The target is an AraC family transcriptional regulator from the Terrabacteria group.

Target sequence: MPNLAIDDVDSHPWDVLSVGTQYPPDTVLPYHRHRRAQLLYGSTGVMLVETQDGSWTVPTHQAVLIPAEVDHLVRFLDVTTWSLYIEPASVPWWPETCTVITVTPLLRELLKTADSFEIAEDMTAYQHHVFALILLELQRASAVPFEVPLPRETRLRQVCIDYLDGPELGLSNRDWAGQLQMSERSLDRVFRAQTGMSPAAWRTRARMLVGLRLLRSETITQVSERLGYSSPAAFSTAFSREIGRAPSSFQ

Starting nanobody, numbered sequentially along the chain: QVQLVESGGGLVQPGGSLRLSCAASGFKFSKSPMNWVRQPPGKGLEWVSGIFSNGGGTVYADSVEGRFTIIRDNDKKMVYLQMTSLKTEDTAVYYCAKDVPYDSRTHTYDLGHEGQGTQVTVSS

This is the structural model for those sequences.
Amino acid sequence: MPNLAIDDVDSHPWDVLSVGTQYPPDTVLPYHRHRRAQLLYGSTGVMLVETQDGSWTVPTHQAVLIPAEVDHLVRFLDVTTWSLYIEPASVPWWPETCTVITVTPLLRELLKTADSFEIAEDMTAYQHHVFALILLELQRASAVPFEVPLPRETRLRQVCIDYLDGPELGLSNRDWAGQLQMSERSLDRVFRAQTGMSPAAWRTRARMLVGLRLLRSETITQVSERLGYSSPAAFSTAFSREIGRAPSSFQ
Amino acid sequence: QVQLVESGGGLVQPGGSLRLSCAASGFKFSKSPMNWVRQPPGKGLEWVSGIFSNGGGTVYADSVEGRFTIIRDNDKKMVYLQMTSLKTEDTAVYYCAKDVPYDSRTHTYDLGHEGQGTQVTVSS
Repeated sequence: MPNLAIDDVDSHPWDVLSVGTQYPPDTVLPYHRHRRAQLLYGSTGVMLVETQDGSWTVPTHQAVLIPAEVDHLVRFLDVTTWSLYIEPASVPWWPETCTVITVTPLLRELLKTADSFEIAEDMTAYQHHVFALILLELQRASAVPFEVPLPRETRLRQVCIDYLDGPELGLSNRDWAGQLQMSERSLDRVFRAQTGMSPAAWRTRARMLVGLRLLRSETITQVSERLGYSSPAAFSTAFSREIGRAPSSFQ
Repeated sequence: QVQLVESGGGLVQPGGSLRLSCAASGFKFSKSPMNWVRQPPGKGLEWVSGIFSNGGGTVYADSVEGRFTIIRDNDKKMVYLQMTSLKTEDTAVYYCAKDVPYDSRTHTYDLGHEGQGTQVTVSS
């Protein structure tokens, strides 16, 4: 699959365009936006997607639905990816915000098949039916909560990004309030208004998303220790509560 | 037609500062995120920093985090890169870019549209 810039092919009359790329570890696809809605699936590794409103963690066997016309950045952690770029009119049900979904075995095989489709003047009947079935499978796919909201205010956003880059279990509301030169009550109020979550709940979910990322290459014991949990069992309990599945499901 | 004109480069000693400017035209600037990329001598392009179309969020490569700041002015159609604590490793031609596609064949970034760039040389 050649690596094509979406802007180079966006005007093509096919309602679905298939694009595949392999990225080395820590490759960043810089901030961009495009007219078409995007399905982004990685067959290996983990992808991190960031928009103004949040951060999404996309491990193997998941994909992210990215809305049309939304600024986003993607960080690839040793991933072979492919994307579908879809006419918005063909998917009026597409979510308005990024949404991580579970890729079923049927959908995975359809996506692998579509990976070989080259953009051409005419779509074959076979290609048409494969794309149509993919879109039906996407419409009924189950969403998973592999995300945290991000505040829009620059200073609040920066403490969140710093936490995602290096979470500390013992970091408290007092610590954040001091850094932001706010009272703890004001921090809680403003943070909830911008994110819909308390700062503490947000930090717990952020730690679990970092854990989700680390599980691709580290043992449950190693991840538990890095995140500062008293035992692998304590980590596993917290992880299952936040993510909805045991850590072993992502190894 | 997309046009991007970089300026503000020069020769500076390690630890010094520079501010790069980029004047943009030929597209809906306020609807486009913007990026800085650089090309060190004898190497491919490296992504440096990005900023949302509305200026509401920024991101930096690890090598420049804490030292560089990306800024945009949508009224003037300008994007800037404020560089501080410059190192010899920052020596490169710097480009602003609307799109920075990744070329998987060469494992390097590619410019969707390019200006001439501006040379930054950090040398004692």

All structures and binding outcomes here are computed by a model, and none is measured experimentally.

## Round 1: position 51

Binder I51, in CDR2, only grazes target Y31. What does I to L at position 51 do?

The variant ranks lower than the start, which remains the reference, the best design so far. The model cannot place it confidently, so contacts offer no explanation.

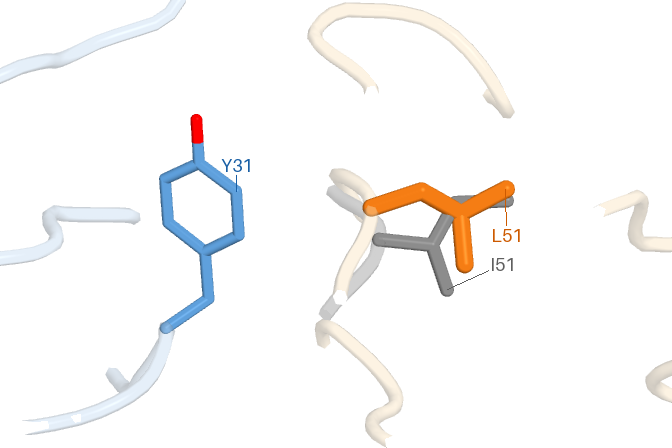
I to L at position 51, with the old side chain gray, the new one orange and target Y31 blue. Only one of the repeated predictions is pictured each time, with dashes for its possible hydrogen bonds; some don't hold up in repeat predictions, and the text doesn't count them.

## Round 2: position 52

Binder F52 rests against target Y31, T51, Q52 and D71. How does F to I at position 52 fare?

Predicted affinity rises, and this becomes the reference. I52 keeps those contacts except T51, while binder E65 nears the similarly charged target D162. The smaller, branched side chain may fit these target loops better.

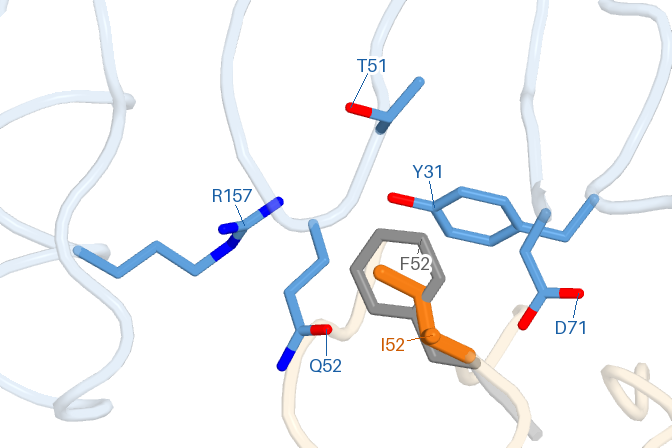
F to I at position 52, with target Y31, T51, Q52 and D71.

## Round 3: position 31

In CDR1, binder K31 hydrogen-bonds through its backbone to target R33. What follows from K to W at position 31?

The design is far less likely to bind, by the model, and is dropped. The nanobody docks differently, with W31 against target G166, P167, V210 and R226. The bulky ring may suit the original site poorly.

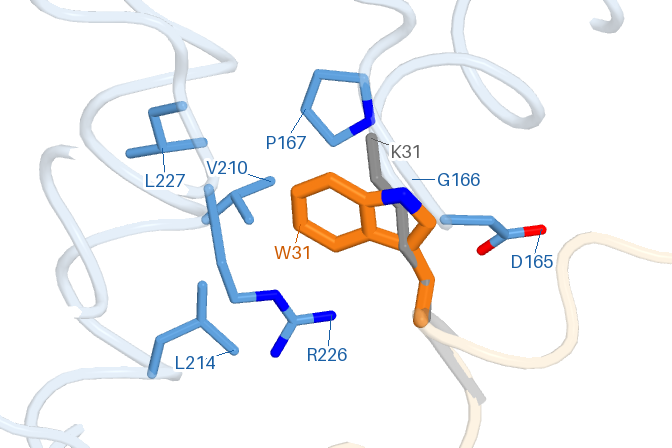
K to W at position 31, the old binder overlaid on the new pose, with target G166, P167, V210 and R226.

## Round 4: position 53

Binder S53 hydrogen-bonds to target R33 and D71, also reaching D71 through its backbone. What is the effect of S to E at position 53?

It is predicted to be strongly deleterious, so serine stays. E53 forms a salt bridge with R33 but lies near D71, which probably repels it. Binder Y60 and D62 gain polar contacts with target R75, though D62 approaches the acidic target D26. Binder P33, N35 and I52 lose contact with target H32, Y31 and D71, respectively.

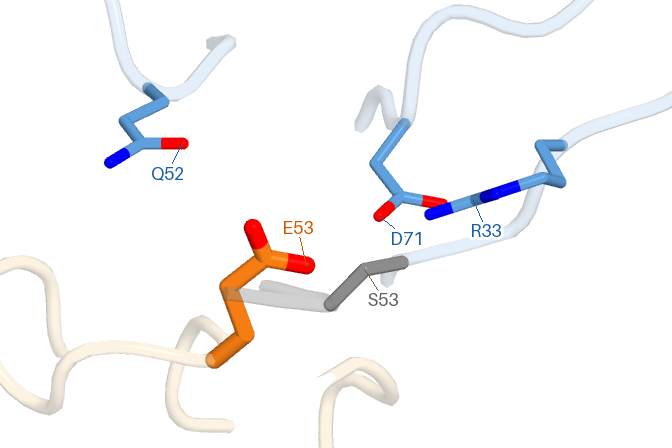
S to E at position 53, with target R33, Q52 and D71.

## Round 5: position 53

What about S to Y at position 53, replacing the same partner of target R33 and D71?

This variant ranks lower, and the reference stands. Y53 hydrogen-bonds to target Q52 and lies against Q52 and D71, but serine's bonds disappear, and other contacts shift as in round 4. Both results suggest that a small polar residue fits best.

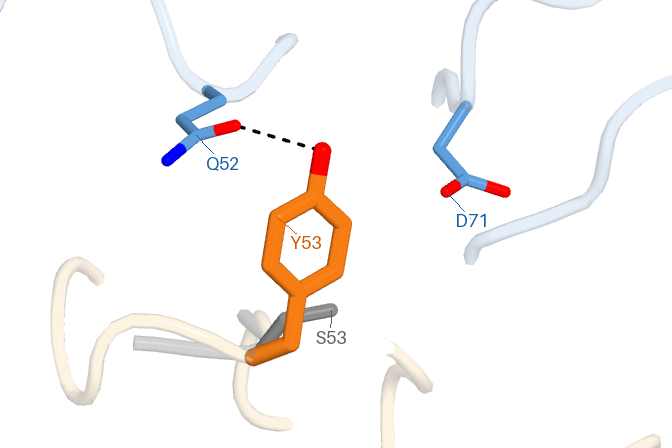
S to Y at position 53, the old binder overlaid on the new pose, with target Q52 and D71.

## Round 6: position 104

Binder S104, in CDR3, hydrogen-bonds to target N3. How does S to I at position 104 compare?

Predicted affinity falls, and serine is retained. I104 merely brushes target M1, P2, N3 and Q22, probably too little packing to repay the lost bond.

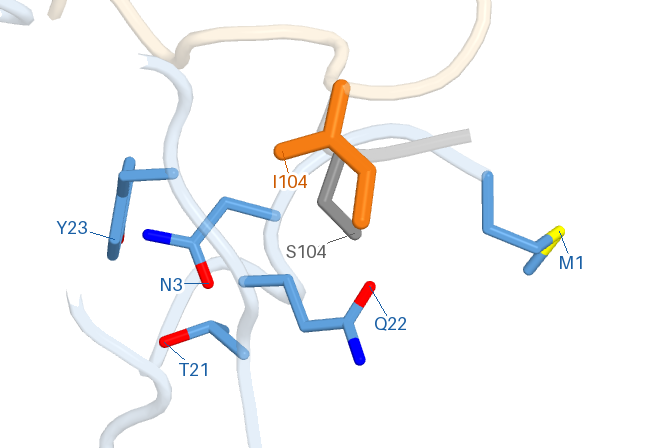
S to I at position 104, with target M1, N3 and Q22.

## Round 7: position 52

Binder I52 sits against target Y31, Q52 and D71. What happens with I to R at position 52?

The design ranks far lower and is set aside. No reliable pose emerges, but a long, charged side chain may fit poorly here despite the nearby acidic D71.

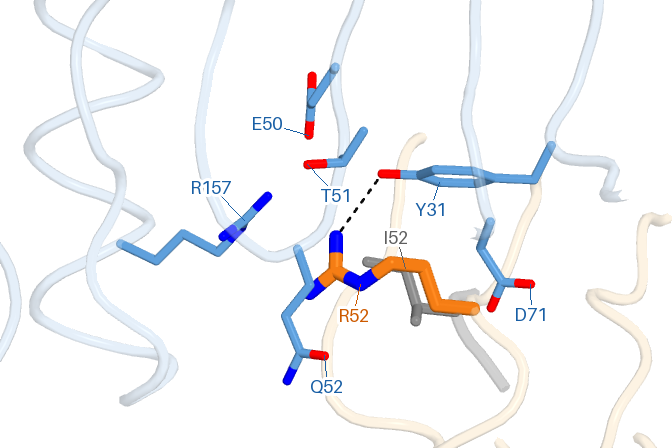
I to R at position 52, with target Y31, Q52 and D71.

## Round 8: position 54

Binder N54, in CDR2, hydrogen-bonds to target Q52. Where does N to T at position 54 rank?

The change is predicted to be about neutral and is not adopted. T54 also bonds to Q52, so its hydroxyl can apparently stand in for the amide.

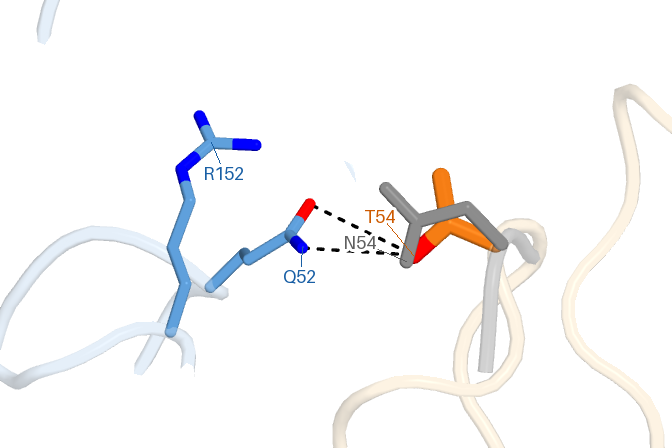
N to T at position 54, with target Q52 and R152.

## Round 9: position 107

In CDR3, binder H107 leans on target P24, a loop residue. What comes of H to G at position 107?

By the model, the design is more likely to bind, and it becomes the reference. G107 has no lasting target contact, so contacts do not explain the gain. Glycine might let the binder's loop settle more comfortably.

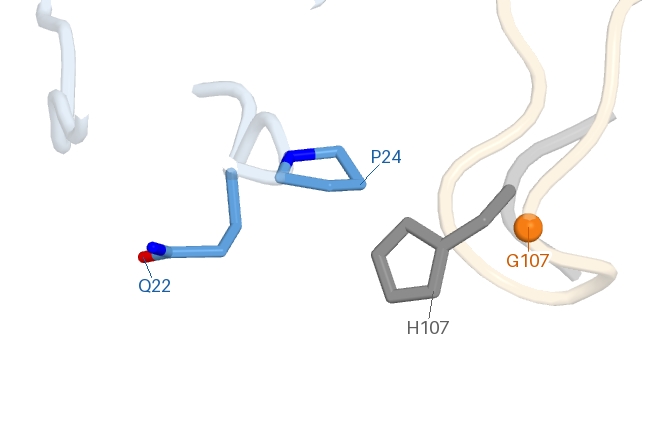
H to G at position 107, with target Q22 and P24.

## Round 10: position 98

Binder K98, at the base of CDR3, has only glancing contact with target Y31 in the reference. What does K to V at position 98 do?

Predicted affinity falls sharply, so lysine stays. V98 touches Y31 just as lightly, leaving the drop unexplained. K98 forms a salt bridge with target D7 in the starting design, so its charge may matter.

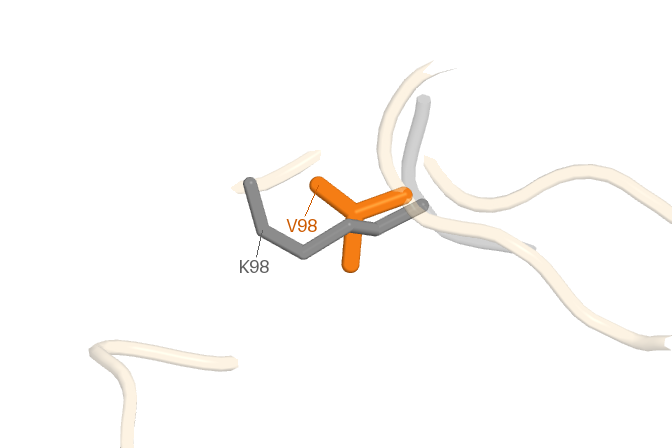
K to V at position 98, with no target residue near enough to draw.

## Round 11: position 57

Binder G57, in CDR2, scarcely reaches target Y31 and R157. How does G to T at position 57 fare?

It is predicted to be beneficial and joins the reference. T57 settles against R157, on a target helix, although binder S53 loses its bond to target R33. The added packing plausibly outweighs that loss.

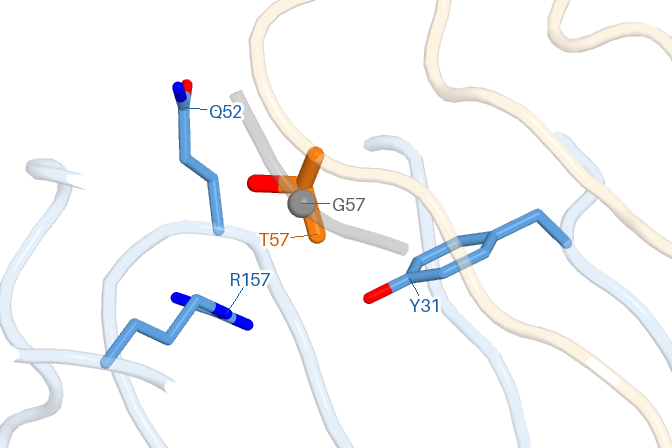
G to T at position 57, with target Y31, Q52 and R157.

## Round 12: position 52

Binder I52 still contacts target Y31, Q52 and D71. What follows from I to K at position 52?

The variant ranks far lower and is discarded. Its placement is uncertain, as with arginine, again suggesting that long, positive side chains are unsuitable here.

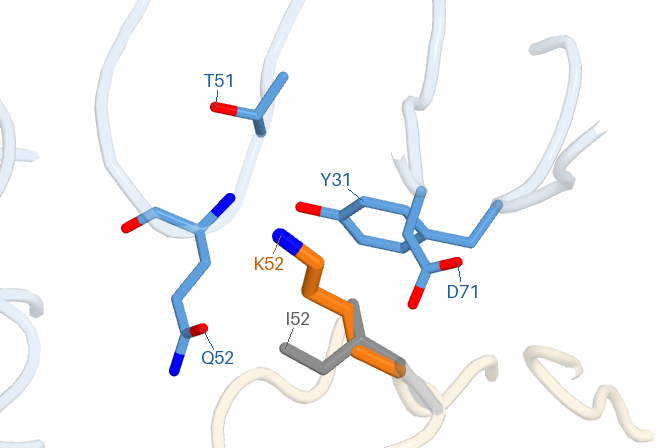
I to K at position 52, overlaid on the earlier design's pose, with target Y31, T51, Q52 and D71.

## Round 13: position 52

How does I to L at position 52 compare, replacing the isoleucine beside target Y31, Q52 and D71 with its isomer?

Predicted affinity falls steeply, and isoleucine remains. L52 meets the same residues, so the partners alone do not explain it. Where the side chain branches may govern the fit.

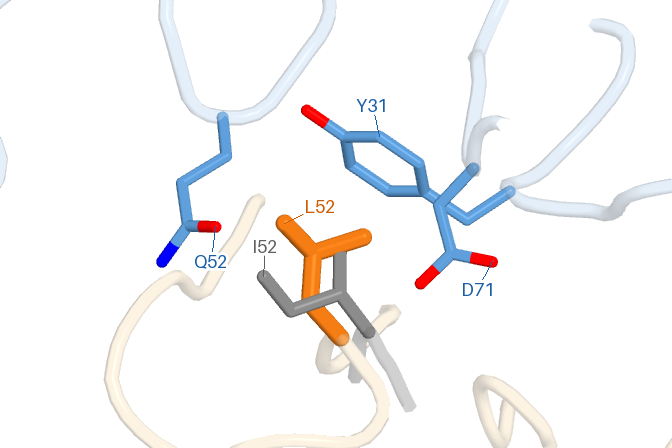
I to L at position 52, with target Y31, Q52 and D71.

## Round 14: position 52

What happens when I to F at position 52 restores the starting residue where isoleucine meets target Y31, Q52 and D71?

The model finds binding far less likely, and the reference holds. Phenylalanine packs here in the starting design, yet alongside binder T57 and G107 it yields no dependable pose. Its fit may depend on the surrounding sequence.

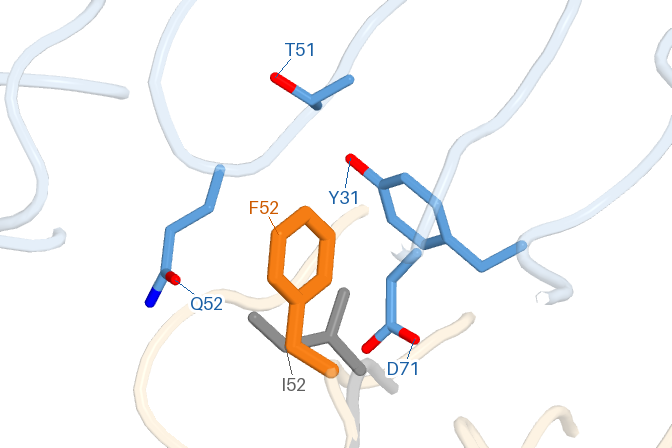
I to F at position 52, with target Y31, T51, Q52 and D71.

## What the predictions favor

The best design ranks far higher than the start and has a confidently predicted interface. It carries F to I at position 52, G to T at position 57 and H to G at position 107.

Final sequence: QVQLVESGGGLVQPGGSLRLSCAASGFKFSKSPMNWVRQPPGKGLEWVSGIISNGGTTVYADSVEGRFTIIRDNDKKMVYLQMTSLKTEDTAVYYCAKDVPYDSRTGTYDLGHEGQGTQVTVSS

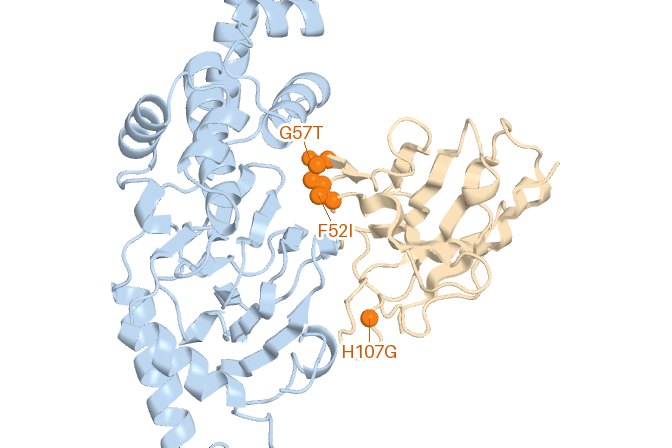
The final complex, target pale blue and binder pale orange, with side chains that differ from the start as orange spheres.

Much of the modelled interface rests on binder residues never varied. P33, W47, V59, V100, Y102 and Y109 supply nonpolar and aromatic packing, mainly along target residues 23 to 33, while N35 and Y109 hydrogen-bond to the target backbone.

Among the binder variants tried, the predictions favor isoleucine at 51 and 52, serine at 53 and 104, asparagine or threonine at 54, threonine at 57, glycine at 107, and lysine at 31 and 98. They disfavor tryptophan at 31, large or acidic side chains at 53, and branched hydrophobic replacements at 98 and 104. Position 52 appears to need a compact, beta-branched hydrophobic side chain, with arginine, lysine, phenylalanine and even leucine best avoided.